# Fitting a nanobody to a DUF302 domain-containing protein

An exposed β-sheet poses a mixed chemical problem. A binder has to cover nonpolar side chains with groups of matching shape while leaving nearby charges and backbone groups with partners, either its own or water. Here the sheet belongs to a DUF302 domain-containing protein from Gammaproteobacteria, and the binder is a nanobody. Every structure and every verdict on binding below comes from computation, not experiment.

Target sequence: MKASLKSLSDNIAQANDLFYLNNKSLDTVIGIMDKSLRKQGMQAEAISIDCVPLNKKIVFLLHDAKPDQADIAFGNKAGDINSTRQISLSELTVPVILTFMQEYFT

Starting nanobody: QLQLVESGGGLVQPGGSLRLSCEASGFNFAFLSLGWYRQAPGKQRELVAFIRLNGGTDYADSVKGRFTISRDNAKNTVYLQMNSLRPEDTAIYYCAALLTIGGLSRDYWGKGTPVTVSS

Backbone model:
Amino acid sequence: MKASLKSLSDNIAQANDLFYLNNKSLDTVIGIMDKSLRKQGMQAEAISIDCVPLNKKIVFLLHDAKPDQADIAFGNKAGDINSTRQISLSELTVPVILTFMQEYFT
Amino acid sequence: QLQLVESGGGLVQPGGSLRLSCEASGFNFAFLSLGWYRQAPGKQRELVAFIRLNGGTDYADSVKGRFTISRDNAKNTVYLQMNSLRPEDTAIYYCAALLTIGGLSRDYWGKGTPVTVSS
Repeated sequence: MKASLKSLSDNIAQANDLFYLNNKSLDTVIGIMDKSLRKQGMQAEAISIDCVPLNKKIVFLLHDAKPDQADIAFGNKAGDINSTRQISLSELTVPVILTFMQEYFT
Repeated sequence: QLQLVESGGGLVQPGGSLRLSCEASGFNFAFLSLGWYRQAPGKQRELVAFIRLNGGTDYADSVKGRFTISRDNAKNTVYLQMNSLRPEDTAIYYCAALLTIGGLSRDYWGKGTPVTVSS
């Protein structure tokens, strides 16, 4: 696992724990896609947060060509993308990730 | 948010050439497949050319040999080089991007750039 992916994964896990403390009815599942995108020919890795009761998910993308930033898609389990963001990895902190989860999942 | 902005349209004589550009912003260009569609008045929108993430291309039969799609990932831009233009190429040309990631998909559209081929 690349250091940037591990760091982001750790931050997402912490944000998820904090999210659960205030939203106990909103189960979330974290998925790490460290090999599947590469097998499809993408030079990228991803982490998802799936909010099961709401059929919503957030996908964080790391591409090898821009190692200092993340691209984020906010979507649903039907496969639609509702919105997207770009953010530097240094700004993608636990409080910021928690804010994204609160804004999208609540 | 991902945004697409076209440029390069205009008025040109039959047999002439134009180069359309579409600059993408607000998302990593390396995740986008991009294409050009066109719509003449009273007609349905049709695919003109498409370029995939790996650089593979597809063209409508009506433009093969005359139009070339290309991408420059460093400039976040897709191009359509249009040669040997004909009056039937007159249309509004739209840049489109397909974003497919993590089981999610959406297409995005520019506002279009008009092309008129007239003697």

Numbering runs sequentially along each chain rather than by an antibody scheme, and residues belong to the binder unless assigned to the target. At the start, the CDR1 loop lies against target L61, H63 and D71, CDR2 meets target M42, and CDR3 spans target K57, A73 and I81. Each step edits the template, meaning the best design so far, and is compared with it. Only an improvement replaces the template.

## CDR1 and CDR3 across the sheet

Step 1 combines F27T, N28K and R106M. F27 rests on target L61, D71 and T84, the N28 backbone hydrogen-bonds to target D71, and R106 bonds to the backbone of target I81 and N82. The variant is a poorer predicted binder. It has no reliable pose, so lost aromatic packing and lost hydrogen bonds are only possible explanations.

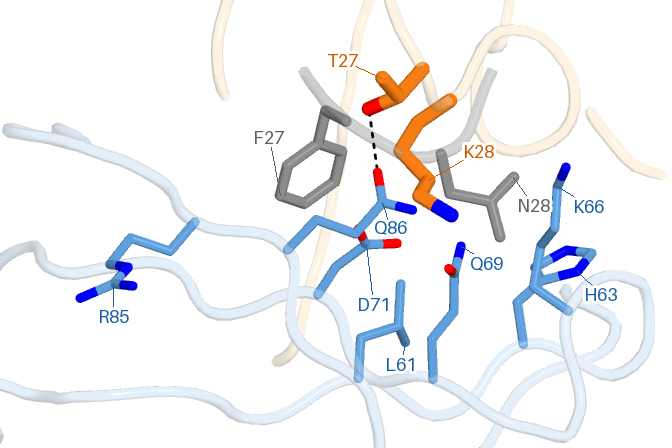
N28K and F27T near target L61, K66 and D71, with old side chains gray, new ones orange and target residues blue. Here and below, any dashes link polar atoms that lie close in one sampled model; the text counts only contacts that most of the models share.

Step 2, I101N, replaces a side chain lying against target L61 and A73. The edit is predicted to be deleterious. The complex cannot be placed with confidence, but a polar amide is probably costly to bury against these hydrocarbon groups.

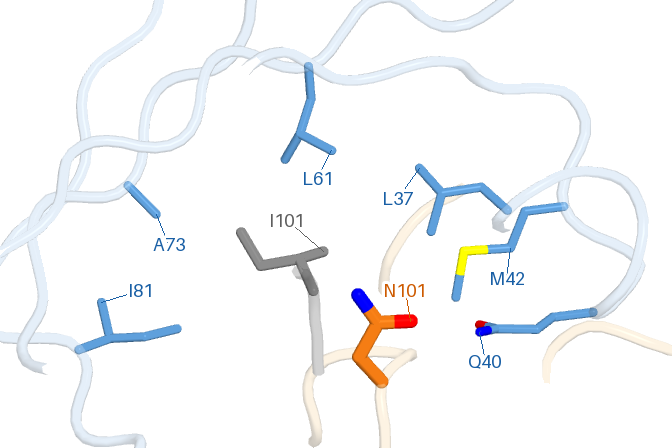
I101N laid onto the template's pose, near target M42, L61 and A73.

## The target loops at M42 and I81

Step 3 makes L53F in CDR2, where leucine touches target M42. This edit is predicted to be beneficial and joins the template. The phenyl ring covers target G41 as well as M42, plausibly because a flat face fits the backbone that glycine leaves exposed. Elsewhere, N28 gains contact with target K66, and Q1 loses its hydrogen bond to the backbone of target T84.

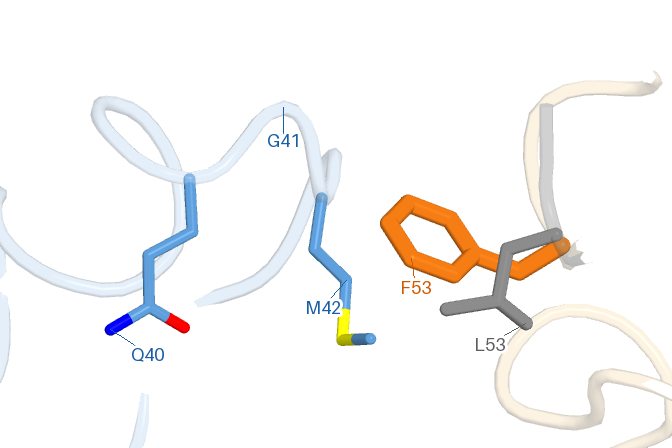
L53F beside target Q40, G41 and M42.

In step 4, L99M alters a CDR3 residue resting on target I81. The result is a far poorer predicted binder, with no dependable pose. Both side chains are nonpolar and similar in size, which suggests that leucine's branched shape matters.

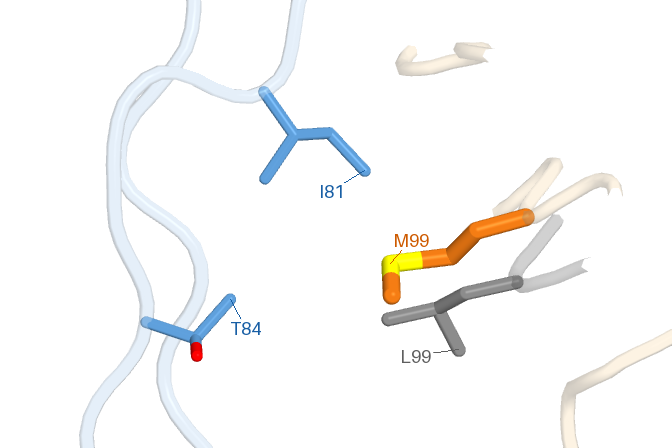
L99M with target I81 and T84.

## The strands around target L61 and T84

Step 5 joins F27V, I101V and Y108F. F27 contacts target L61, D71 and T84, I101 now meets target M42 and L61, and Y108 grazes target I81 and T84. Together the edits are predicted to be strongly deleterious. The binding geometry is unresolved; the smaller valines may leave gaps, although no edit is tested separately.

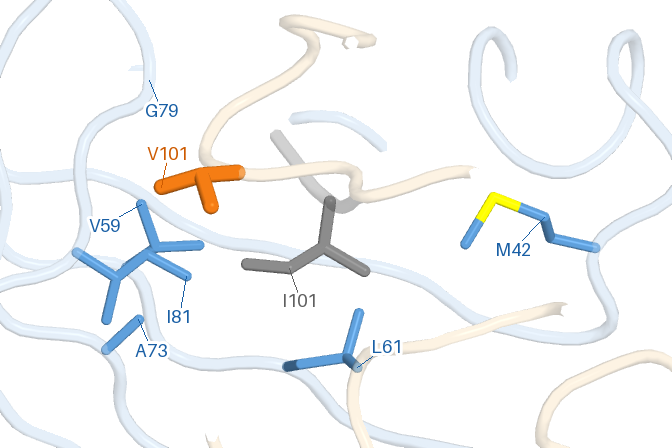
I101V among target M42, V59, L61 and A73.

Step 6, F27E, changes only the ring over target L61, D71 and T84. A much poorer predicted binder results. No trustworthy pose emerges, but a carboxylate here would probably sacrifice nonpolar packing and repel target D71.

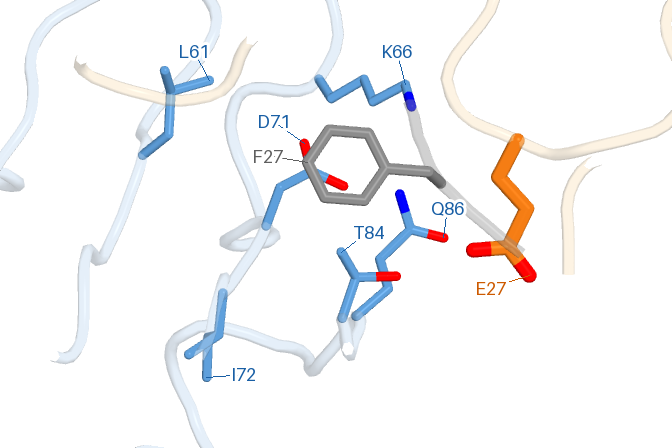
F27E near target L61, D71 and T84.

## The margins of the site

Step 7 makes F53I, T100V and R106Q. F53 covers target G41 and M42, T100 brushes target M42, and R106 hydrogen-bonds to the backbone of target I81 and N82. The set is predicted to be deleterious. Its contacts are uncertain, though losing the flat ring or arginine's reach could contribute.

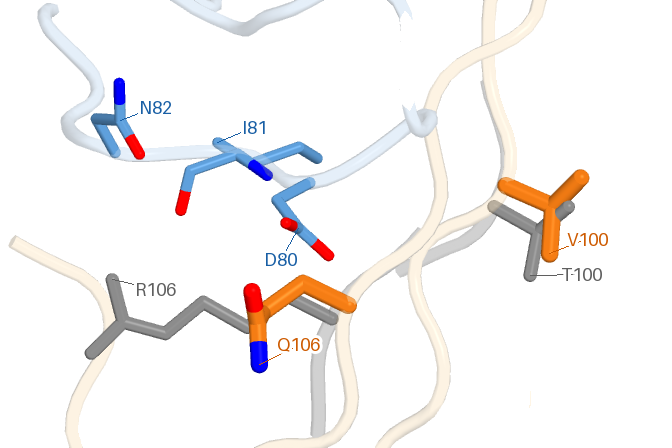
R106Q and T100V with target D80, I81 and N82.

In step 8, G26L adds a side chain where glycine only skims target T84 and Q86. The edit is predicted to be highly deleterious, and the nanobody finds no settled position. Leucine may crowd the site, or CDR1 may need backbone angles that favor glycine.

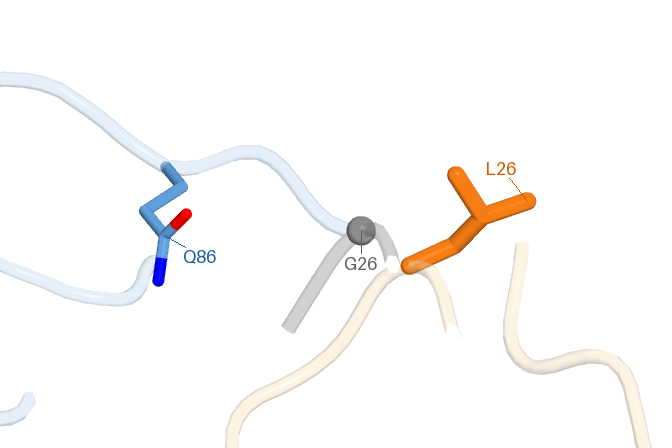
G26L beside target Q86.

## From target H63 to the G79 loop

Step 9 combines F31L, L99Y and S105M. F31 touches target M42, A44, L61, H63 and D71, L99 meets target I81, and S105 pairs backbone to backbone with target G79. This variant is a far poorer predicted binder and lacks a credible pose. Step 4 makes the loss of L99 a suspect, without clearing the other edits.

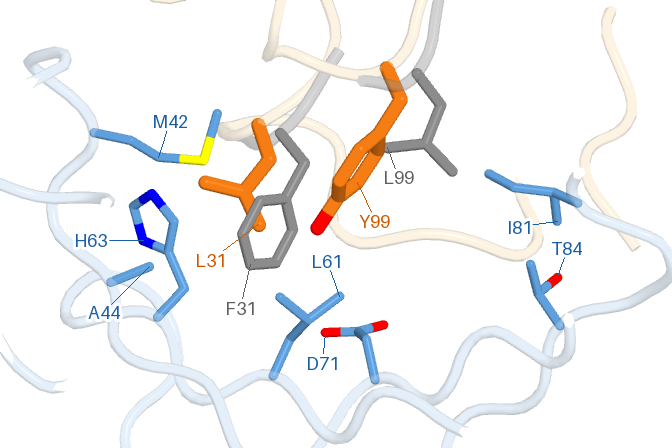
F31L and L99Y laid onto the template's pose, near target M42, L61, H63 and I81.

Step 10 introduces F27K, F31N and L104Y. Both phenylalanines contact target L61 and D71, among others, while L104 nestles among target K57, V59, G75, G79 and I81. The combination is predicted to be deleterious. The nanobody adopts a different pose: K27 grazes target D80, N31 contacts target I81 and bonds to its backbone, and Y104 lies on target L37 and M42, its backbone bonding to target Q40. Replacing these nonpolar groups together probably removes what favors the original orientation.

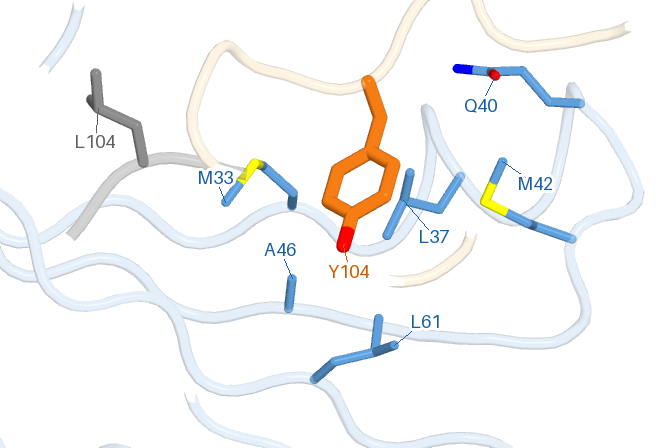
L104Y near target L37, Q40 and M42, with the old binder laid onto the new pose.

Step 11 brings together F27H, N28H and G102D. F27 covers target L61, D71 and T84, and N28 touches target K66; the backbones of N28 and G102 bond to target D71 and K57, respectively. The outcome is a much poorer predicted binder. With no reliable structure, a more polar ring and a less flexible CDR3 both remain possible causes.

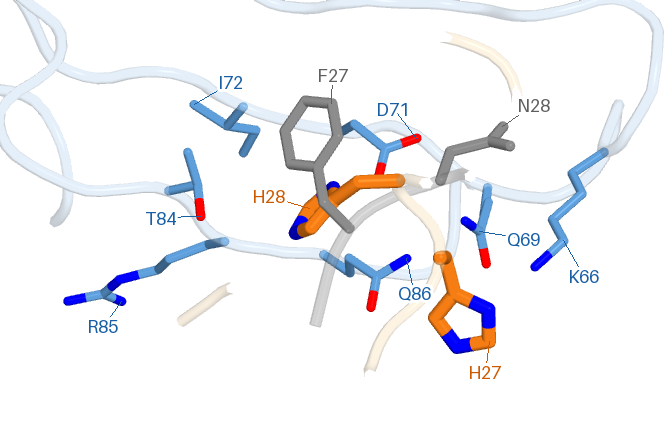
N28H and F27H laid onto the template's pose, near target K66, D71 and T84.

## CDR1 around target D71

Step 12, F31V, shortens the side chain spanning target M42, A44, L61, H63 and D71. The variant is a better predicted binder and becomes the template. V31 retains target M42 and H63, while F27 trades target L61 for Q86 and I101 gains target A73. N28 exchanges its backbone bond to target D71 for packing, and Q1 leaves target S83. The smaller residue may let its neighbors settle more comfortably.

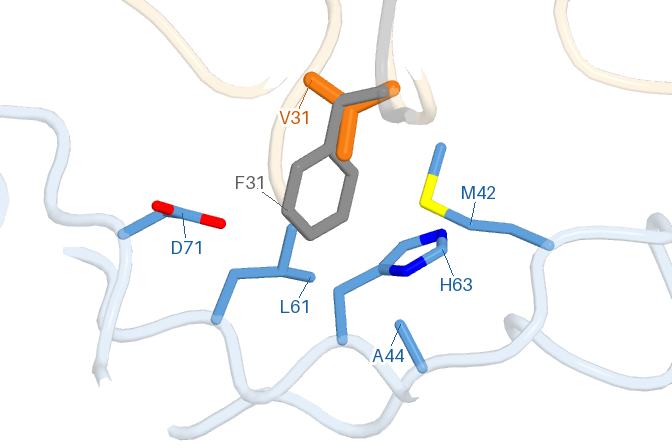
F31V among target M42, A44, L61, H63 and D71.

Step 13 makes F27W, enlarging the ring that now touches target D71, T84 and Q86. The edit is predicted to be strongly deleterious. Tryptophan keeps those partners, but N28 loses its packing and remaining hydrogen bond with target D71, and L104 loses target G75. The extra bulk seems to displace other parts of the interface.

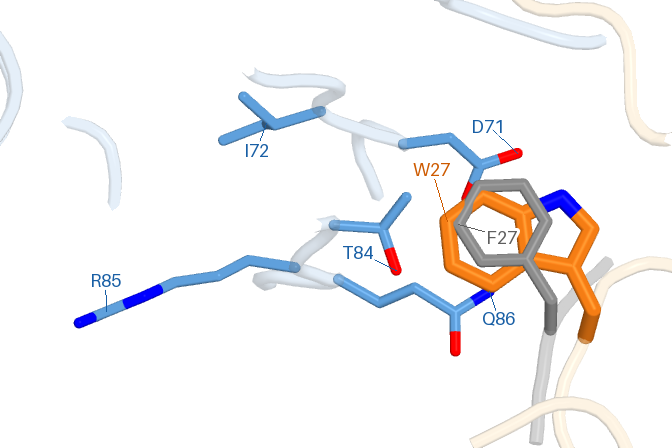
F27W against target D71, T84 and Q86.

## Contacts at target V59, H63 and I81

In step 14, L99R replaces the leucine against target I81. It gives a far poorer predicted binder, whose placement is uncertain. A long, charged side chain is probably a bad match for this nonpolar contact.

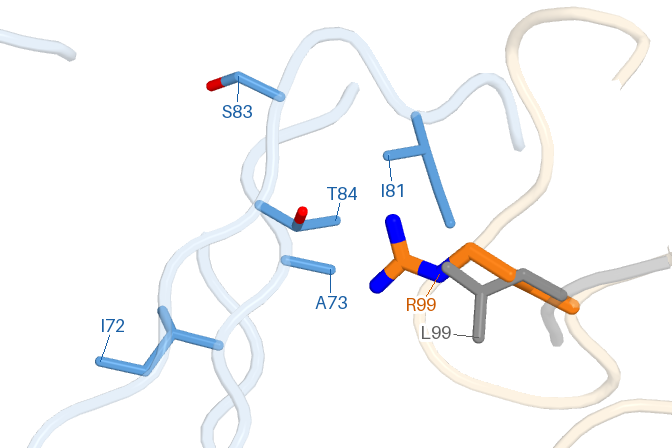
L99R laid onto the template's pose, near target A73, I81 and T84.

Step 15 combines A30L, I101L and D107T. A30 lightly touches target H63 and A65, I101 sits on target V59 and A73, and D107 has no persistent target partner. The set is predicted to be beneficial, and all three edits are carried forward. L30 presses against target H63, L101 covers target V59 and L61, and T107 still lacks a steady contact. Q1 regains target S83, and Q1 and L2 gain hydrogen bonds to target T84, although F27 leaves target Q86 and N28 loses contacts with target D71. Better nonpolar fit is plausible, but no single edit can take the credit.

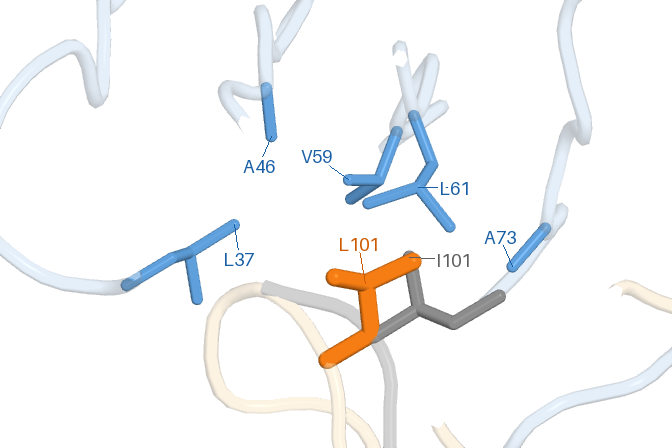
I101L among target V59, L61 and A73.

Step 16, R106V, removes an arginine that lies along target I81 and hydrogen-bonds to its backbone. The change is predicted to be highly deleterious. Valine touches target G79 and I81, and F27 loses contact with target L61. Packing alone apparently cannot replace arginine's hydrogen bond.

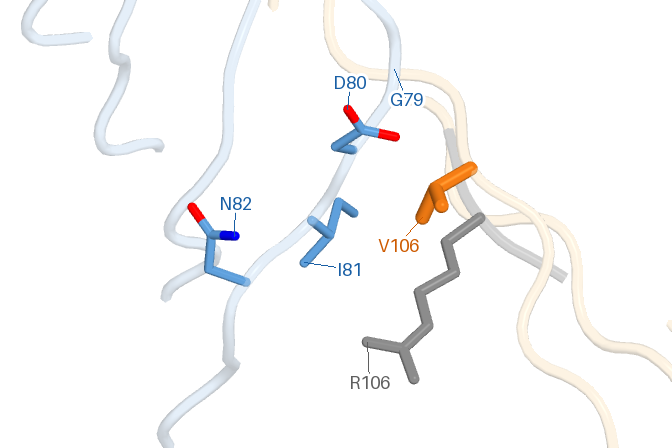
R106V beside target G79, D80, I81 and N82.

## The bases of CDR1 and CDR3

Step 17 makes S33D at a CDR1 position with no lasting target contact. The result is a better predicted binder and the new template. Aspartate makes no steady contact either, although F53 recovers a contact with target G41 that has lapsed since step 3. Direct contacts do not explain the gain, which may reflect loop positioning.

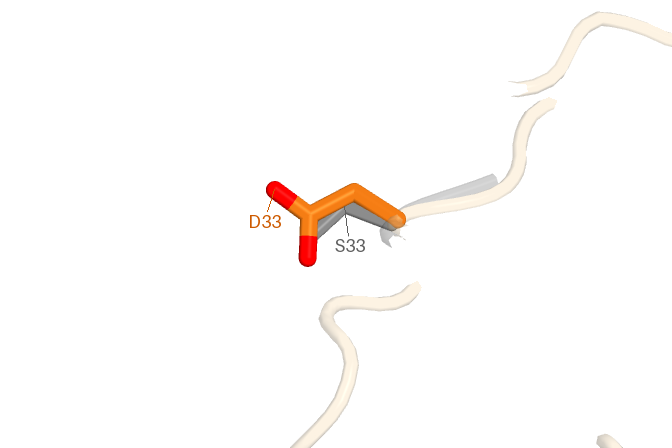
S33D, with no target residue close enough to be drawn.

Step 18, L99H, again changes the leucine on target I81. The edit is predicted to be strongly deleterious. Histidine lies on target T84 instead, Q1 and L2 lose hydrogen bonds to that residue, and F27 leaves target L61. New contacts from N28 to target D71 and from L101 to target A73 seem insufficient to compensate. As with the other replacements here, losing leucine's fit is the likely cost.

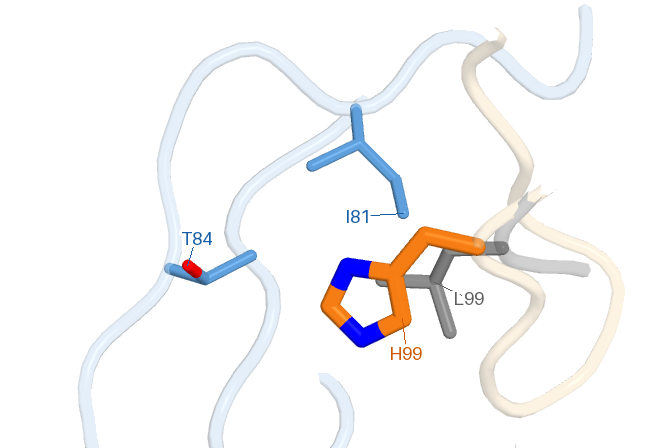
L99H with target I81 and T84.

## The CDR3 tip and target K57

Step 19 joins G26A, L101W and G102M. G26 skims target T84 and Q86, L101 covers target V59 and L61, and the G102 backbone bonds to target K57. The variant is a far poorer predicted binder. A26 grazes target T84, W101 keeps leucine's partners, and M102 reaches target M33, S48 and V59 but loses the bond to target K57. Q1 and L2 lose bonds to target T84, while N28 bonds to target D71 through its side chain instead of its backbone. Added bulk may disturb backbone hydrogen bonding, though the edits cannot be separated.

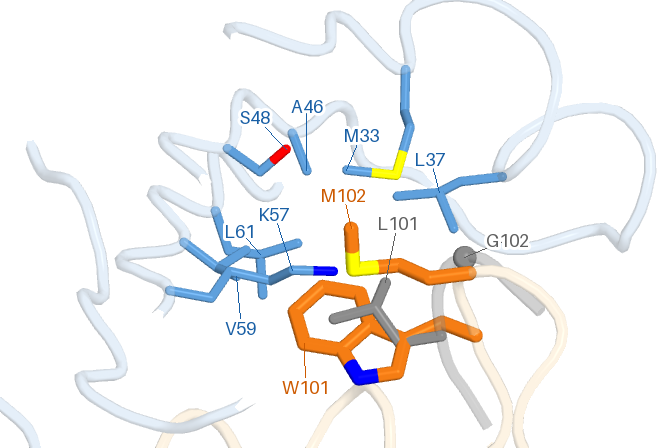
L101W and G102M near target M33, K57, V59 and L61, with the old binder laid onto the new pose.

## The whole interface

The best design is the template from step 17, carrying A30L, F31V, S33D, L53F, I101L and D107T. It is a far better predicted binder than the start, and its interface is modelled with confidence.

Final nanobody: QLQLVESGGGLVQPGGSLRLSCEASGFNFLVLDLGWYRQAPGKQRELVAFIRFNGGTDYADSVKGRFTISRDNAKNTVYLQMNSLRPEDTAIYYCAALLTLGGLSRTYWGKGTPVTVSS

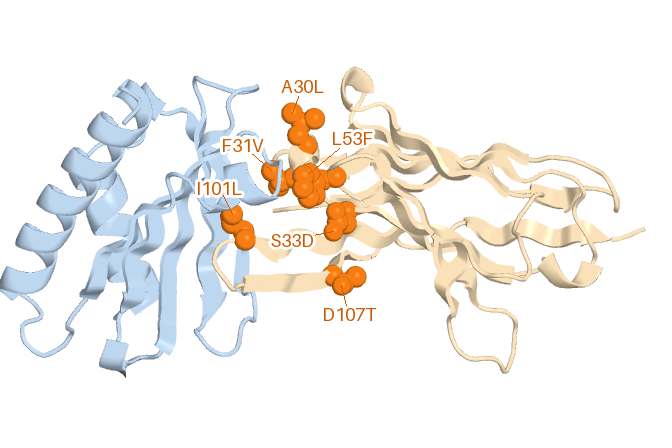
The final complex, with the target pale blue, the binder pale orange and side chains that differ from the start as orange spheres.

The predictions favor nonpolar side chains of closely matched shape: phenylalanine at 27 over target L61, D71 and T84, leucine at 99 against target I81, and leucine or isoleucine at 101 near target V59 and L61. They prefer valine to phenylalanine at 31, and phenylalanine to leucine at 53 over target G41 and M42. L30 and L104 extend the packing, though neither is tested alone, and aspartate at 33 appears to help indirectly.

Around this patch, the favored design keeps hydrogen bonds from R106 to the backbone of target I81, from Q1 and L2 to target T84, and from the backbones of N28, G102 and S105 to target D71, K57 and G79, respectively. Glycine is the safest choice at 26 and, on weaker evidence, at 102. The predictions disfavor polar or charged groups at 27, 99 and 101, a short nonpolar residue at 106, and even seemingly conservative changes of shape such as tryptophan at 27 or methionine at 99.